Designing a minibinder against a bacterial GIY-YIG domain-containing protein

The target was a GIY-YIG domain-containing protein from bacteria.

Target sequence: MTWLPDQTLADFATVARLAGVTLATDDIRIEALPAPHAPPTRLPAGTMAVYVFTHGSDVLKVGKVGSKSQARYTSQHYNPGSAQSTLAASMIADAERIGLGEADQAEIGSWIRTNVDRVNILLPVRLGVPVLTLLEGFLQCRLRPRYEGFKSQRG

Starting binder sequence: FEFLDRVSRRVDAVEDPELRRDARMALVNLAALLAFQATPGKGEGLRRAARIVRRYGAPLSPQVQEDLVELVARNLSRDLGVPQEDFRRAMQ

The predicted pose of the binder on its target:
């Protein structure tokens, strides 16, 4: 992993305070899923999340989900064509740079589980969608992901 | 704009230049999206979002201002269904 989630979230707490939001120590939970990993099986009730995919030193994607977006949290990014703007689709489009052969492209979900690190940052829904939006935006600015997050539209 | 002016001054007081830049981008992005959501009428909402980005993004370097516009355009599209071209036009 090439980024430091604890230090980055300490910086985010400062950003939230600038806007008048004070985060309690245990409001935010970090779940690290280094490769090889199993995708999360569910998003806990009352929870929303920002997630970060990395491969080696590259931050690939930063995305977010509200409390009702189970499939995007658990499965869509591992399966091209499952939704708009998936990690799987972005990596296939970038296959030449990564060195993905045809067999790896055909099994991109397995390749992601084996080779891509994931960090999930879990927030209680009581903090509100504006705080979720602020966190995702901050991480996009800080981490500058190679594949920017597209949720419902190619964009 | 009184609240955003206070937030902007607090951002300027941040000593770390990288944190200061990233905080401003993230906060201006959020403010633009919230202003759009709070405004009846798409056209007026886009104009208000554009004013926020121009006014409170001004301390950023020209390249970072372009990154901010892209960030806001993408998030309006992704989260609120507004074509990216519509916001880019409002910024012109």
């Amino acid at each position: 992993m090439t980024w430091l989630p604890d230090q980055t979230l300490a910086d985010f707490a400062t950003v939230a305070r600038l806007a008048g939001v004070t985060l309690a120590t245990d409001d935010i939970r970090i779940e690290a899923l280094p490769a090889p990993h199993a995708p999360p099986t569910r998003l806990p009730a009352g929870t929303m999340a920002v997630y970060v995919f990395t491969h080696g030193s590259d931050v690939l994607k930063v995305g977010k989900v509200g409390s009702k977006s189970q499939a995007r949290y658990t499965s869509q990014h591992y399966n091209p064509g499952s939704a708009q703007s998936t990690l799987a689709a972005s990596m296939i489009a970038d296959a030449e740079r990564i060195g993905l052969g045809e067999a790896d492209q055909a099994e991109i979900g397995s390749w992601i589980r084996t080779n891509v690190d994931r960090v999930n940052i879990l927030l209680p829904v009581r903090l509100g969608v504006p705080v979720l939006t602020l966190l995702e935006g901050f991480l996009q600015c800080r981490l500058r992901p190679r594949y920017e997050g597209f949720k419902s539209q190619r964009g | 704009f009184e609240f955003l002016d206070r937030v902007s001054r607090r951002v300027d007081a941040v000593e770390d230049p990288e944190l200061r830049r990233d905080a401003r981008m993230a906060l201006v992005n959020l403010a633009a999206l919230l202003a759009f959501q709070a405004t009846p009428g798409k056209g007026e909402g886009l104009r208000r979002a554009a004013r926020i980005v121009r006014r409170y993004g001004a301390p950023l370097s020209p390249q970072v201002q372009e990154d901010l516009v892209e960030l806001v355009a993408r998030n309006l599209s992704r989260d609120l269904g507004v074509p990216q071209e519509d916001f880019r036009r409002a910024m012109q």

All structures and binding effects described here were predicted by computation, and none was measured experimentally.

The first mutant carried V14L, in a binder loop where the valine rested against the target's L18. Predicted binding was unchanged. Leucine met the same residue, so its extra carbon seemed to add little, and the starting design was kept.

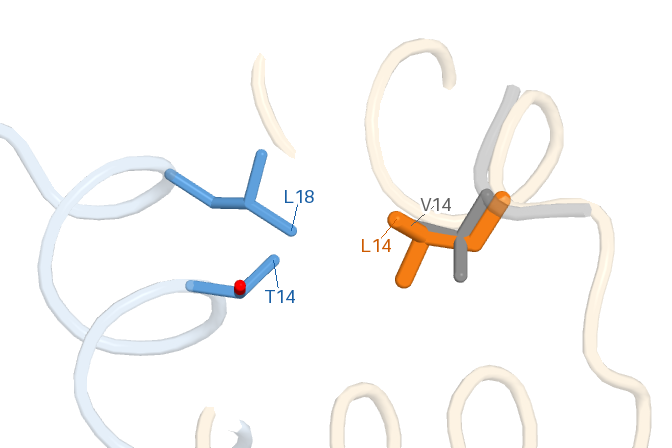
V14L near the target's T14 and L18, with the old side chain in gray, the new one in orange and target residues in blue. Dashes in these pictures mark polar contacts in a single prediction; the text counts only contacts that most of the models share.

R74H, in the binder's helix 4, replaced an arginine that lay against the target's loop residue E148. This mutant ranked about level with the start. Histidine hydrogen-bonded to both the side chain and the backbone of E148, but R74 stayed. Polar groups must give up bonds to water to pair with each other, which may explain the lack of gain.

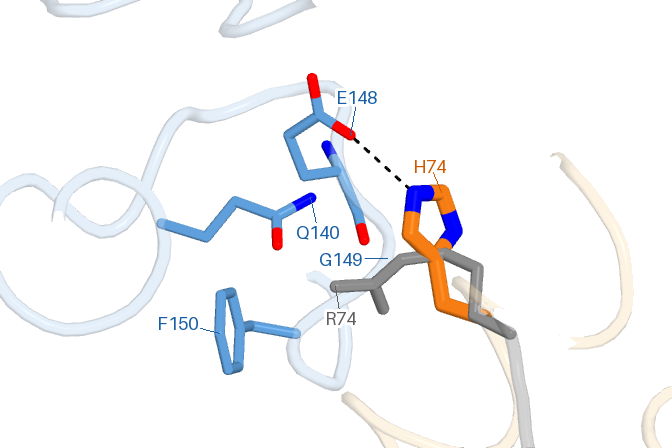
R74H with the target's Q140, E148, G149 and F150.

One turn further along, R78F removed an arginine that formed a salt bridge with the target's E136 while sitting near its similarly charged K64. Predicted affinity held steady. The phenylalanine only grazed the target's R72, and losing an attraction and a repulsion together may have evened out. The change was not kept.

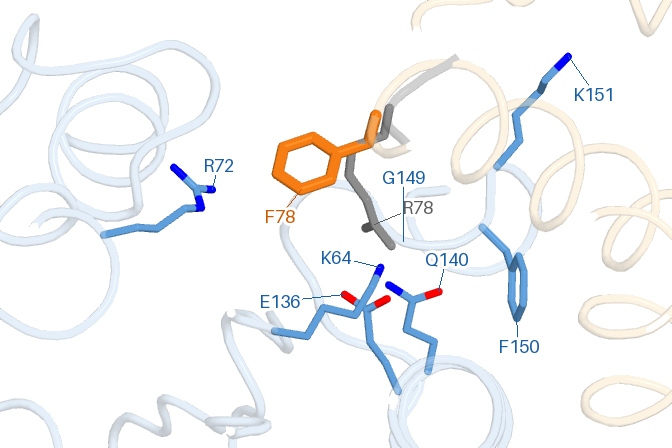
R78F with target residues including K64, R72 and E136.

L76F altered a helix 4 leucine that had no lasting contact with the target. It made no real difference to the prediction. The ring did not reach the target either, and L76 remained.

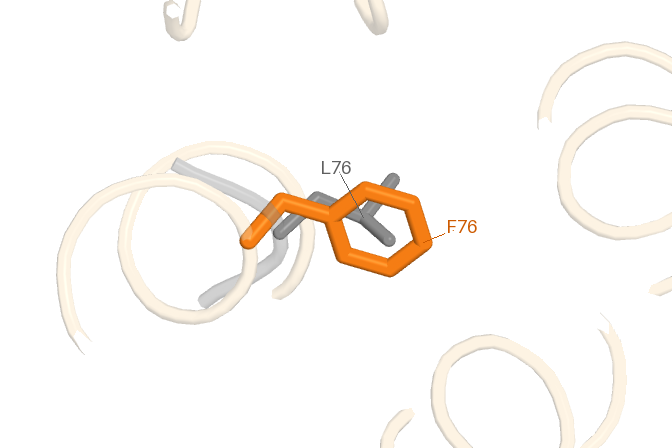
L76F, with no target residue close enough to be drawn.

The next mutant combined L19Y and E70Q. The binder's L19, in helix 2, touched the target's D11 and F138, while E70, in helix 4, had no stable partner. The pair came out far behind in the prediction and was dropped. Tyrosine lay against the target's T14, V15 and F138 and hydrogen-bonded to the backbone of D11 and V15, while Q70 bonded to the backbone of E148. Yet the binder's V14 and A23 lost their hold on the target's L18 and V15. The bulky ring may have disturbed the fit between the helices, although its effect could not be separated from that of E70Q.

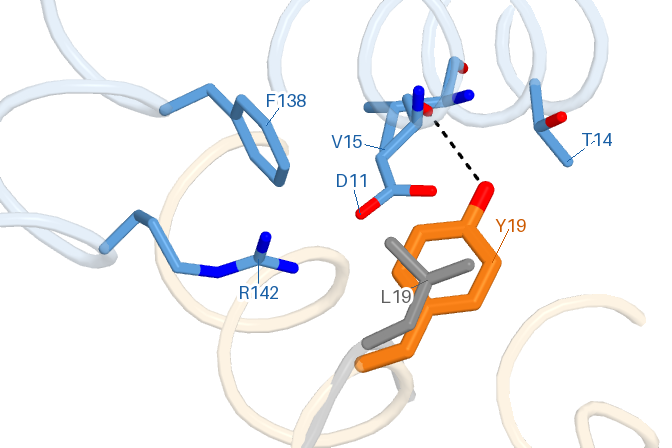
L19Y with the target's D11, T14, V15, F138 and R142.

L71Q put a polar side chain into helix 4 where leucine had only brushed the target's Q140 and C141. The ranking hardly moved. Glutamine hydrogen-bonded to Q140 and the backbone of G137 and touched F150, perhaps just repaying the cost of burying its amide. The leucine was retained.

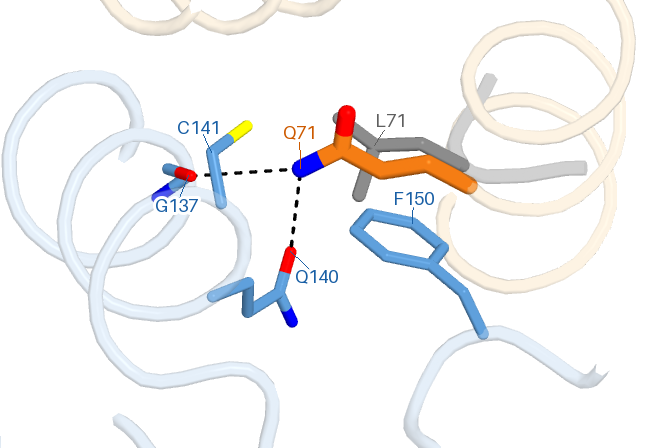
L71Q with the target's G137, Q140, C141 and F150.

N75F replaced a helix 4 asparagine that scarcely reached the target's E136 and Q140. Predicted affinity increased, and this mutant became the best design so far. The ring lay along a target helix, over T133, E136, G137 and Q140. Glycine has no side chain, so G137 probably left a shallow hollow that a flat, nonpolar ring could fill. The binder's E70 and R74 also gained contacts with the target's F150 and G149, respectively.

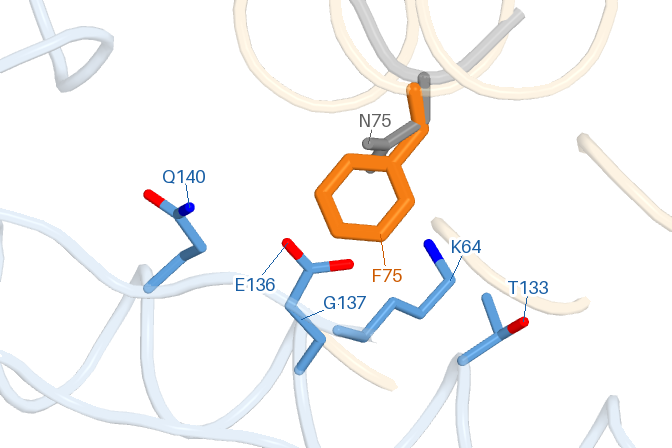
N75F with the target's K64, T133, E136, G137 and Q140.

On that background came V7L, E18R and R88Y together. The binder's V7, in helix 1, just reached the target's L18 and A19. Its E18, in helix 2, grazed the target's R142, and its R88, in helix 5, sat near the target's positive K151. The combination was predicted to improve binding, and all three changes were carried forward. L7 settled against the target's L18, the new R18 lay against R142 despite their shared charge, and Y88 made no lasting contact. Better nonpolar contact at position 7 and relief of repulsion at 88 were both plausible reasons, but neither was isolated.

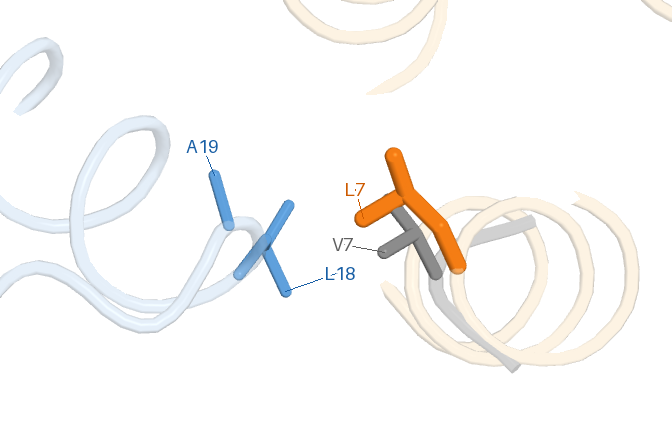
V7L with the target's L18 and A19.

Q63A shortened a helix 4 glutamine that lightly touched the target's S152. Predicted binding stayed about the same. Alanine fell short of the target, which suggested that the old contact was worth little. Q63 was left in place.

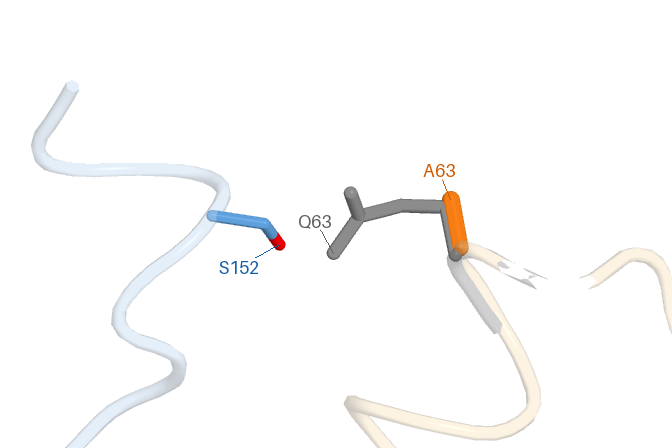
Q63A with the target's S152.

Q63A was then paired with L71Q. In the best design so far, Q63 still only skimmed the target's S152, but L71 now sat firmly against its Q140 and F150. This mutant ranked worse and was discarded. Q71 touched F150 and bonded to the backbone of G137, without its earlier bond to Q140, while the binder's R74 lost close contact with E148 and G149. Since Q63A alone had been neutral, suspicion fell on L71Q or the combination. With F75 one turn away, position 71 may have become more enclosed and less tolerant of a polar group than it was at the start.

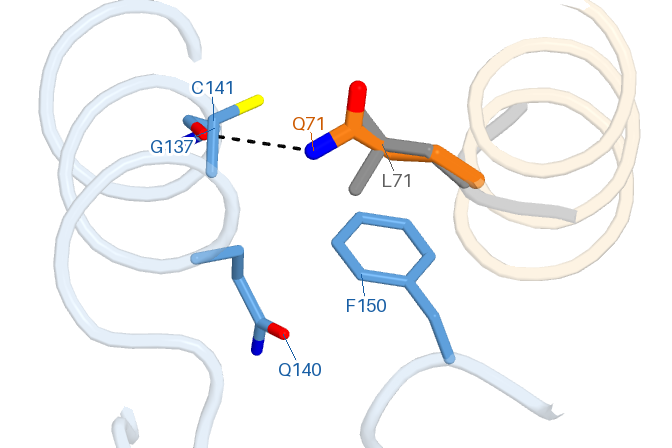
L71Q with the target's G137, Q140, C141 and F150.

Another pair was V11F and D67H. The binder's V11, in helix 1, had marginal contact with the target's L18. D67, in helix 4, formed a salt bridge with the target's R144, hydrogen-bonded to S152 and touched F150. Predicted affinity decreased sharply, and neither change was kept. H67 retained only the F150 contact, while F11 pressed against the target's L18 and the binder's L27 lost touch with that leucine. Crowding by the phenylalanine, polar bonds lost with nothing to replace them, or both could have been responsible.

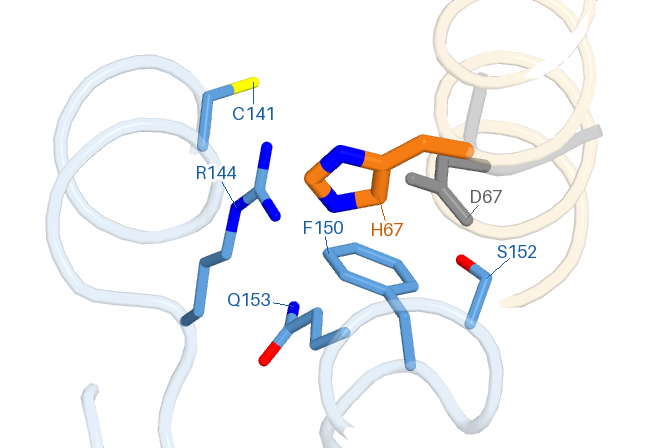
D67H with target residues including R144, F150 and S152.

L19N came with R78E. The binder's L19 was now against the target's D11, T14 and F138, and R78 still paired with E136 beside K64. The mutant ranked about the same as the best design so far and was not adopted. N19 gave up T14 and F138 but hydrogen-bonded to R142, while E78 sat near the target's negative E136 and E148. The contacts did not readily explain why this cost so little, but neither old side chain appeared essential.

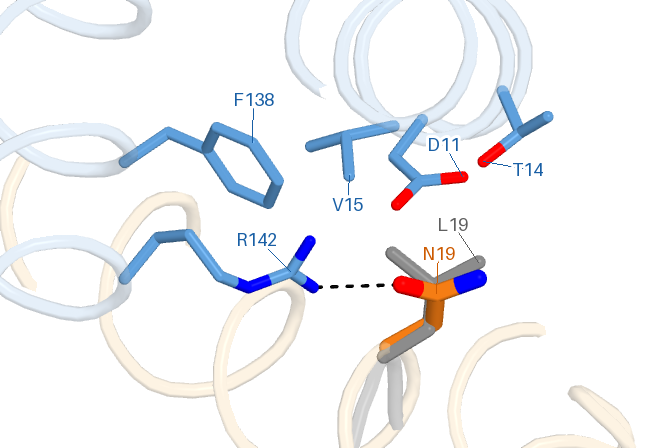
L19N with the target's D11, T14, V15, F138 and R142.

F75N restored the original asparagine where the ring covered the target's T133, E136 and G137. The reversal was predicted to impair binding, so F75 stayed. Asparagine only brushed E136, and the binder's R74 and M25 lost their contacts with the target's G149 and F150, respectively. Tested alone in both directions, the phenylalanine had good support, probably because it both covered the target helix and helped its neighbors reach the adjoining loop.

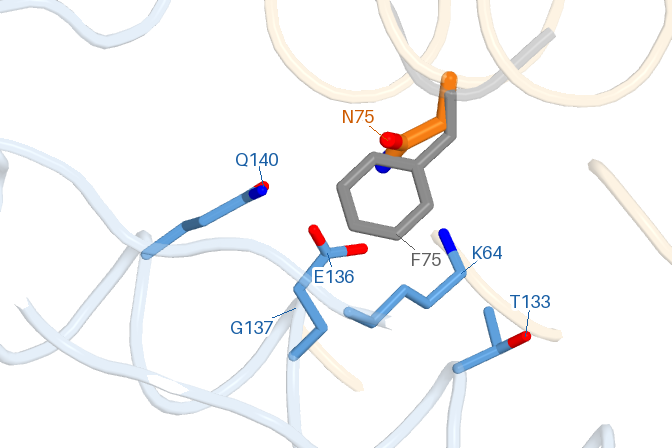
F75N with the target's K64, T133, E136, G137 and Q140.

F3Y, R10K and L27Q were made together. The binder's F3, in the N-terminal loop, grazed the target's A19. R10, in helix 1, lay against the target's L18 and bonded to its backbone, and L27, in helix 2, nestled among V15, L18 and L134. This mutant came out behind in the prediction and was set aside. Y3 and Q27 bonded to the backbone of the target's A19 and V15, respectively, but Q27 lost L18 and K10 hardly reached it. Placing an amide in a nonpolar patch was a likely cost, though the three changes were not separated.

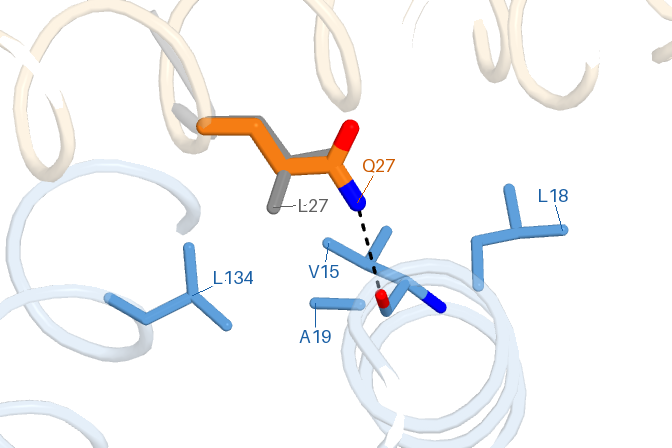
L27Q with the target's V15, L18, A19 and L134.

L4N and L33H replaced two binder leucines. L4, in the N-terminal loop, had no persistent target contact, and L33, in helix 2, skimmed the target's T133. Predicted binding was improved, and this mutant became the best design so far. Neither new residue made lasting contact with the target, so any effect was presumably indirect. The binder's F1 and L27 gained the target's A19, and F75 regained Q140. Meanwhile R10 lost its backbone bond, and V14 and A23 loosened from the target's L18 and V15. The binder may have settled slightly differently, but the contacts gave no clear explanation.

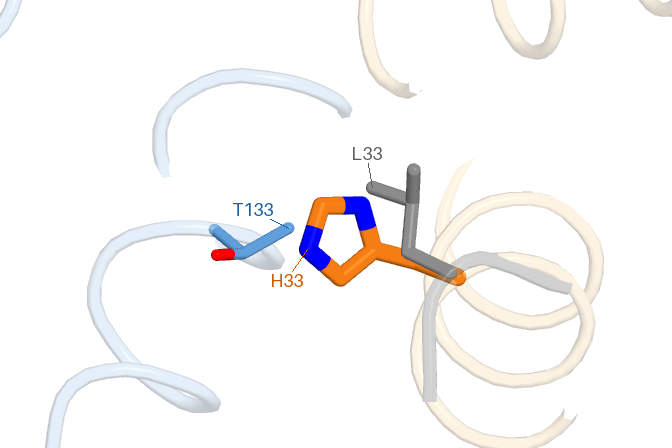
L33H with the target's T133.

The following mutant carried R18E and D67F. The binder's R18 lay against the target's R142, and D67 still engaged R144, F150 and S152. Predicted affinity was essentially unchanged, and the pair was not kept. E18 only grazed R142, while F67 spread over C141, R144 and F150. Its broader contact may have made up for the lost polar bonds in a way that histidine's had not. Unless the two changes offset each other, neither the salt bridge at 67 nor the arginine at 18 was indispensable.

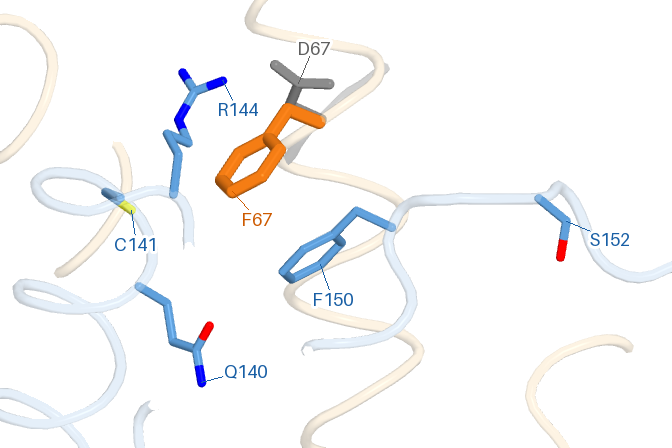
D67F with target residues including C141, R144, F150 and S152.

A23L enlarged a helix 2 alanine that now only just reached the target's V15 and L18. The prediction showed neither gain nor loss. Leucine made fuller contact with both, but the binder's L19 lost the target's T14, so one contact may simply have been traded for another. A23 was retained.

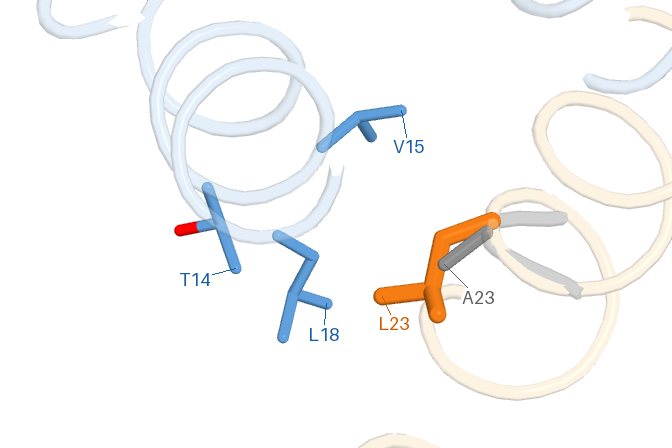
A23L with the target's T14, V15 and L18.

V14L was tried again, this time with R74K. The binder's V14 now only brushed the target's L18, while R74 hydrogen-bonded to Q140 and to the backbone of E148 and G149, and lay against G149. The mutant ranked about even and was not adopted. L14 grazed the target's T14 and L18, K74 kept only the bond to the E148 backbone, and the binder's F75 lost Q140. As with histidine earlier, the number of hydrogen bonds at position 74 seemed to matter little.

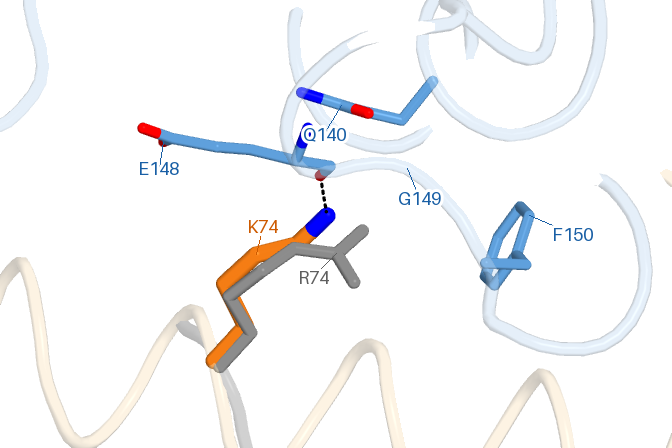
R74K with the target's Q140, E148, G149 and F150.

The best design overall carried L4N, V7L, E18R, L33H, N75F and R88Y, and it ranked far better than the start in the prediction.

Final binder sequence: FEFNDRLSRRVDAVEDPRLRRDARMALVNLAAHLAFQATPGKGEGLRRAARIVRRYGAPLSPQVQEDLVELVARFLSRDLGVPQEDFYRAMQ

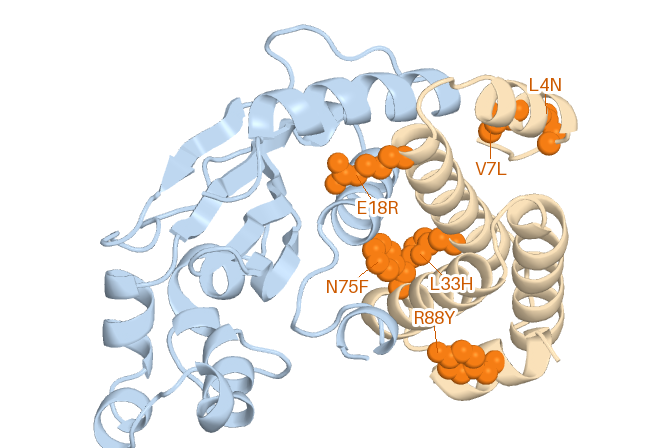
The final complex, with the target in pale blue, the binder in pale orange and the side chains that differ from the start as orange spheres.

For this target, the predictions favor nonpolar side chains laid across its helices. The clearest preference is for phenylalanine over asparagine at binder position 75, above the target's T133, E136, G137 and Q140, with leucine at 71 beside it against Q140 and F150. Helix 2 supplies the other main surface: L27 and L30 cover the target's patch of V15, L18, A19, P130, T133 and L134, while L19, M25 and A26 meet the area around F138 and C141. The binder's L7 and R10 close in on the target's L18. Of these, positions 7, 10, 19, 27 and 71 were changed in the final background or its forerunners only alongside others, and 25, 26 and 30 were never varied.

Around that core, the modelled interface pairs the binder's acidic D22, D67 and D79 with the target's R142, R144 and K64. Of these only 67 was varied, and it accepted phenylalanine in a double mutant. Binder positions 14, 23, 63, 74, 76 and 78 tolerated the replacements tried without gaining from them.

The predictions argue against polar residues at 75 and, more tentatively, at 27 and at 71 once F75 is present. They also suggest caution with the pairs L19Y with E70Q and V11F with D67H, each of which put a bulky ring near the target's V15 or L18. Extra hydrogen bonds alone did not raise predicted affinity, whereas covering a poorly contacted stretch of target helix with an aromatic ring did.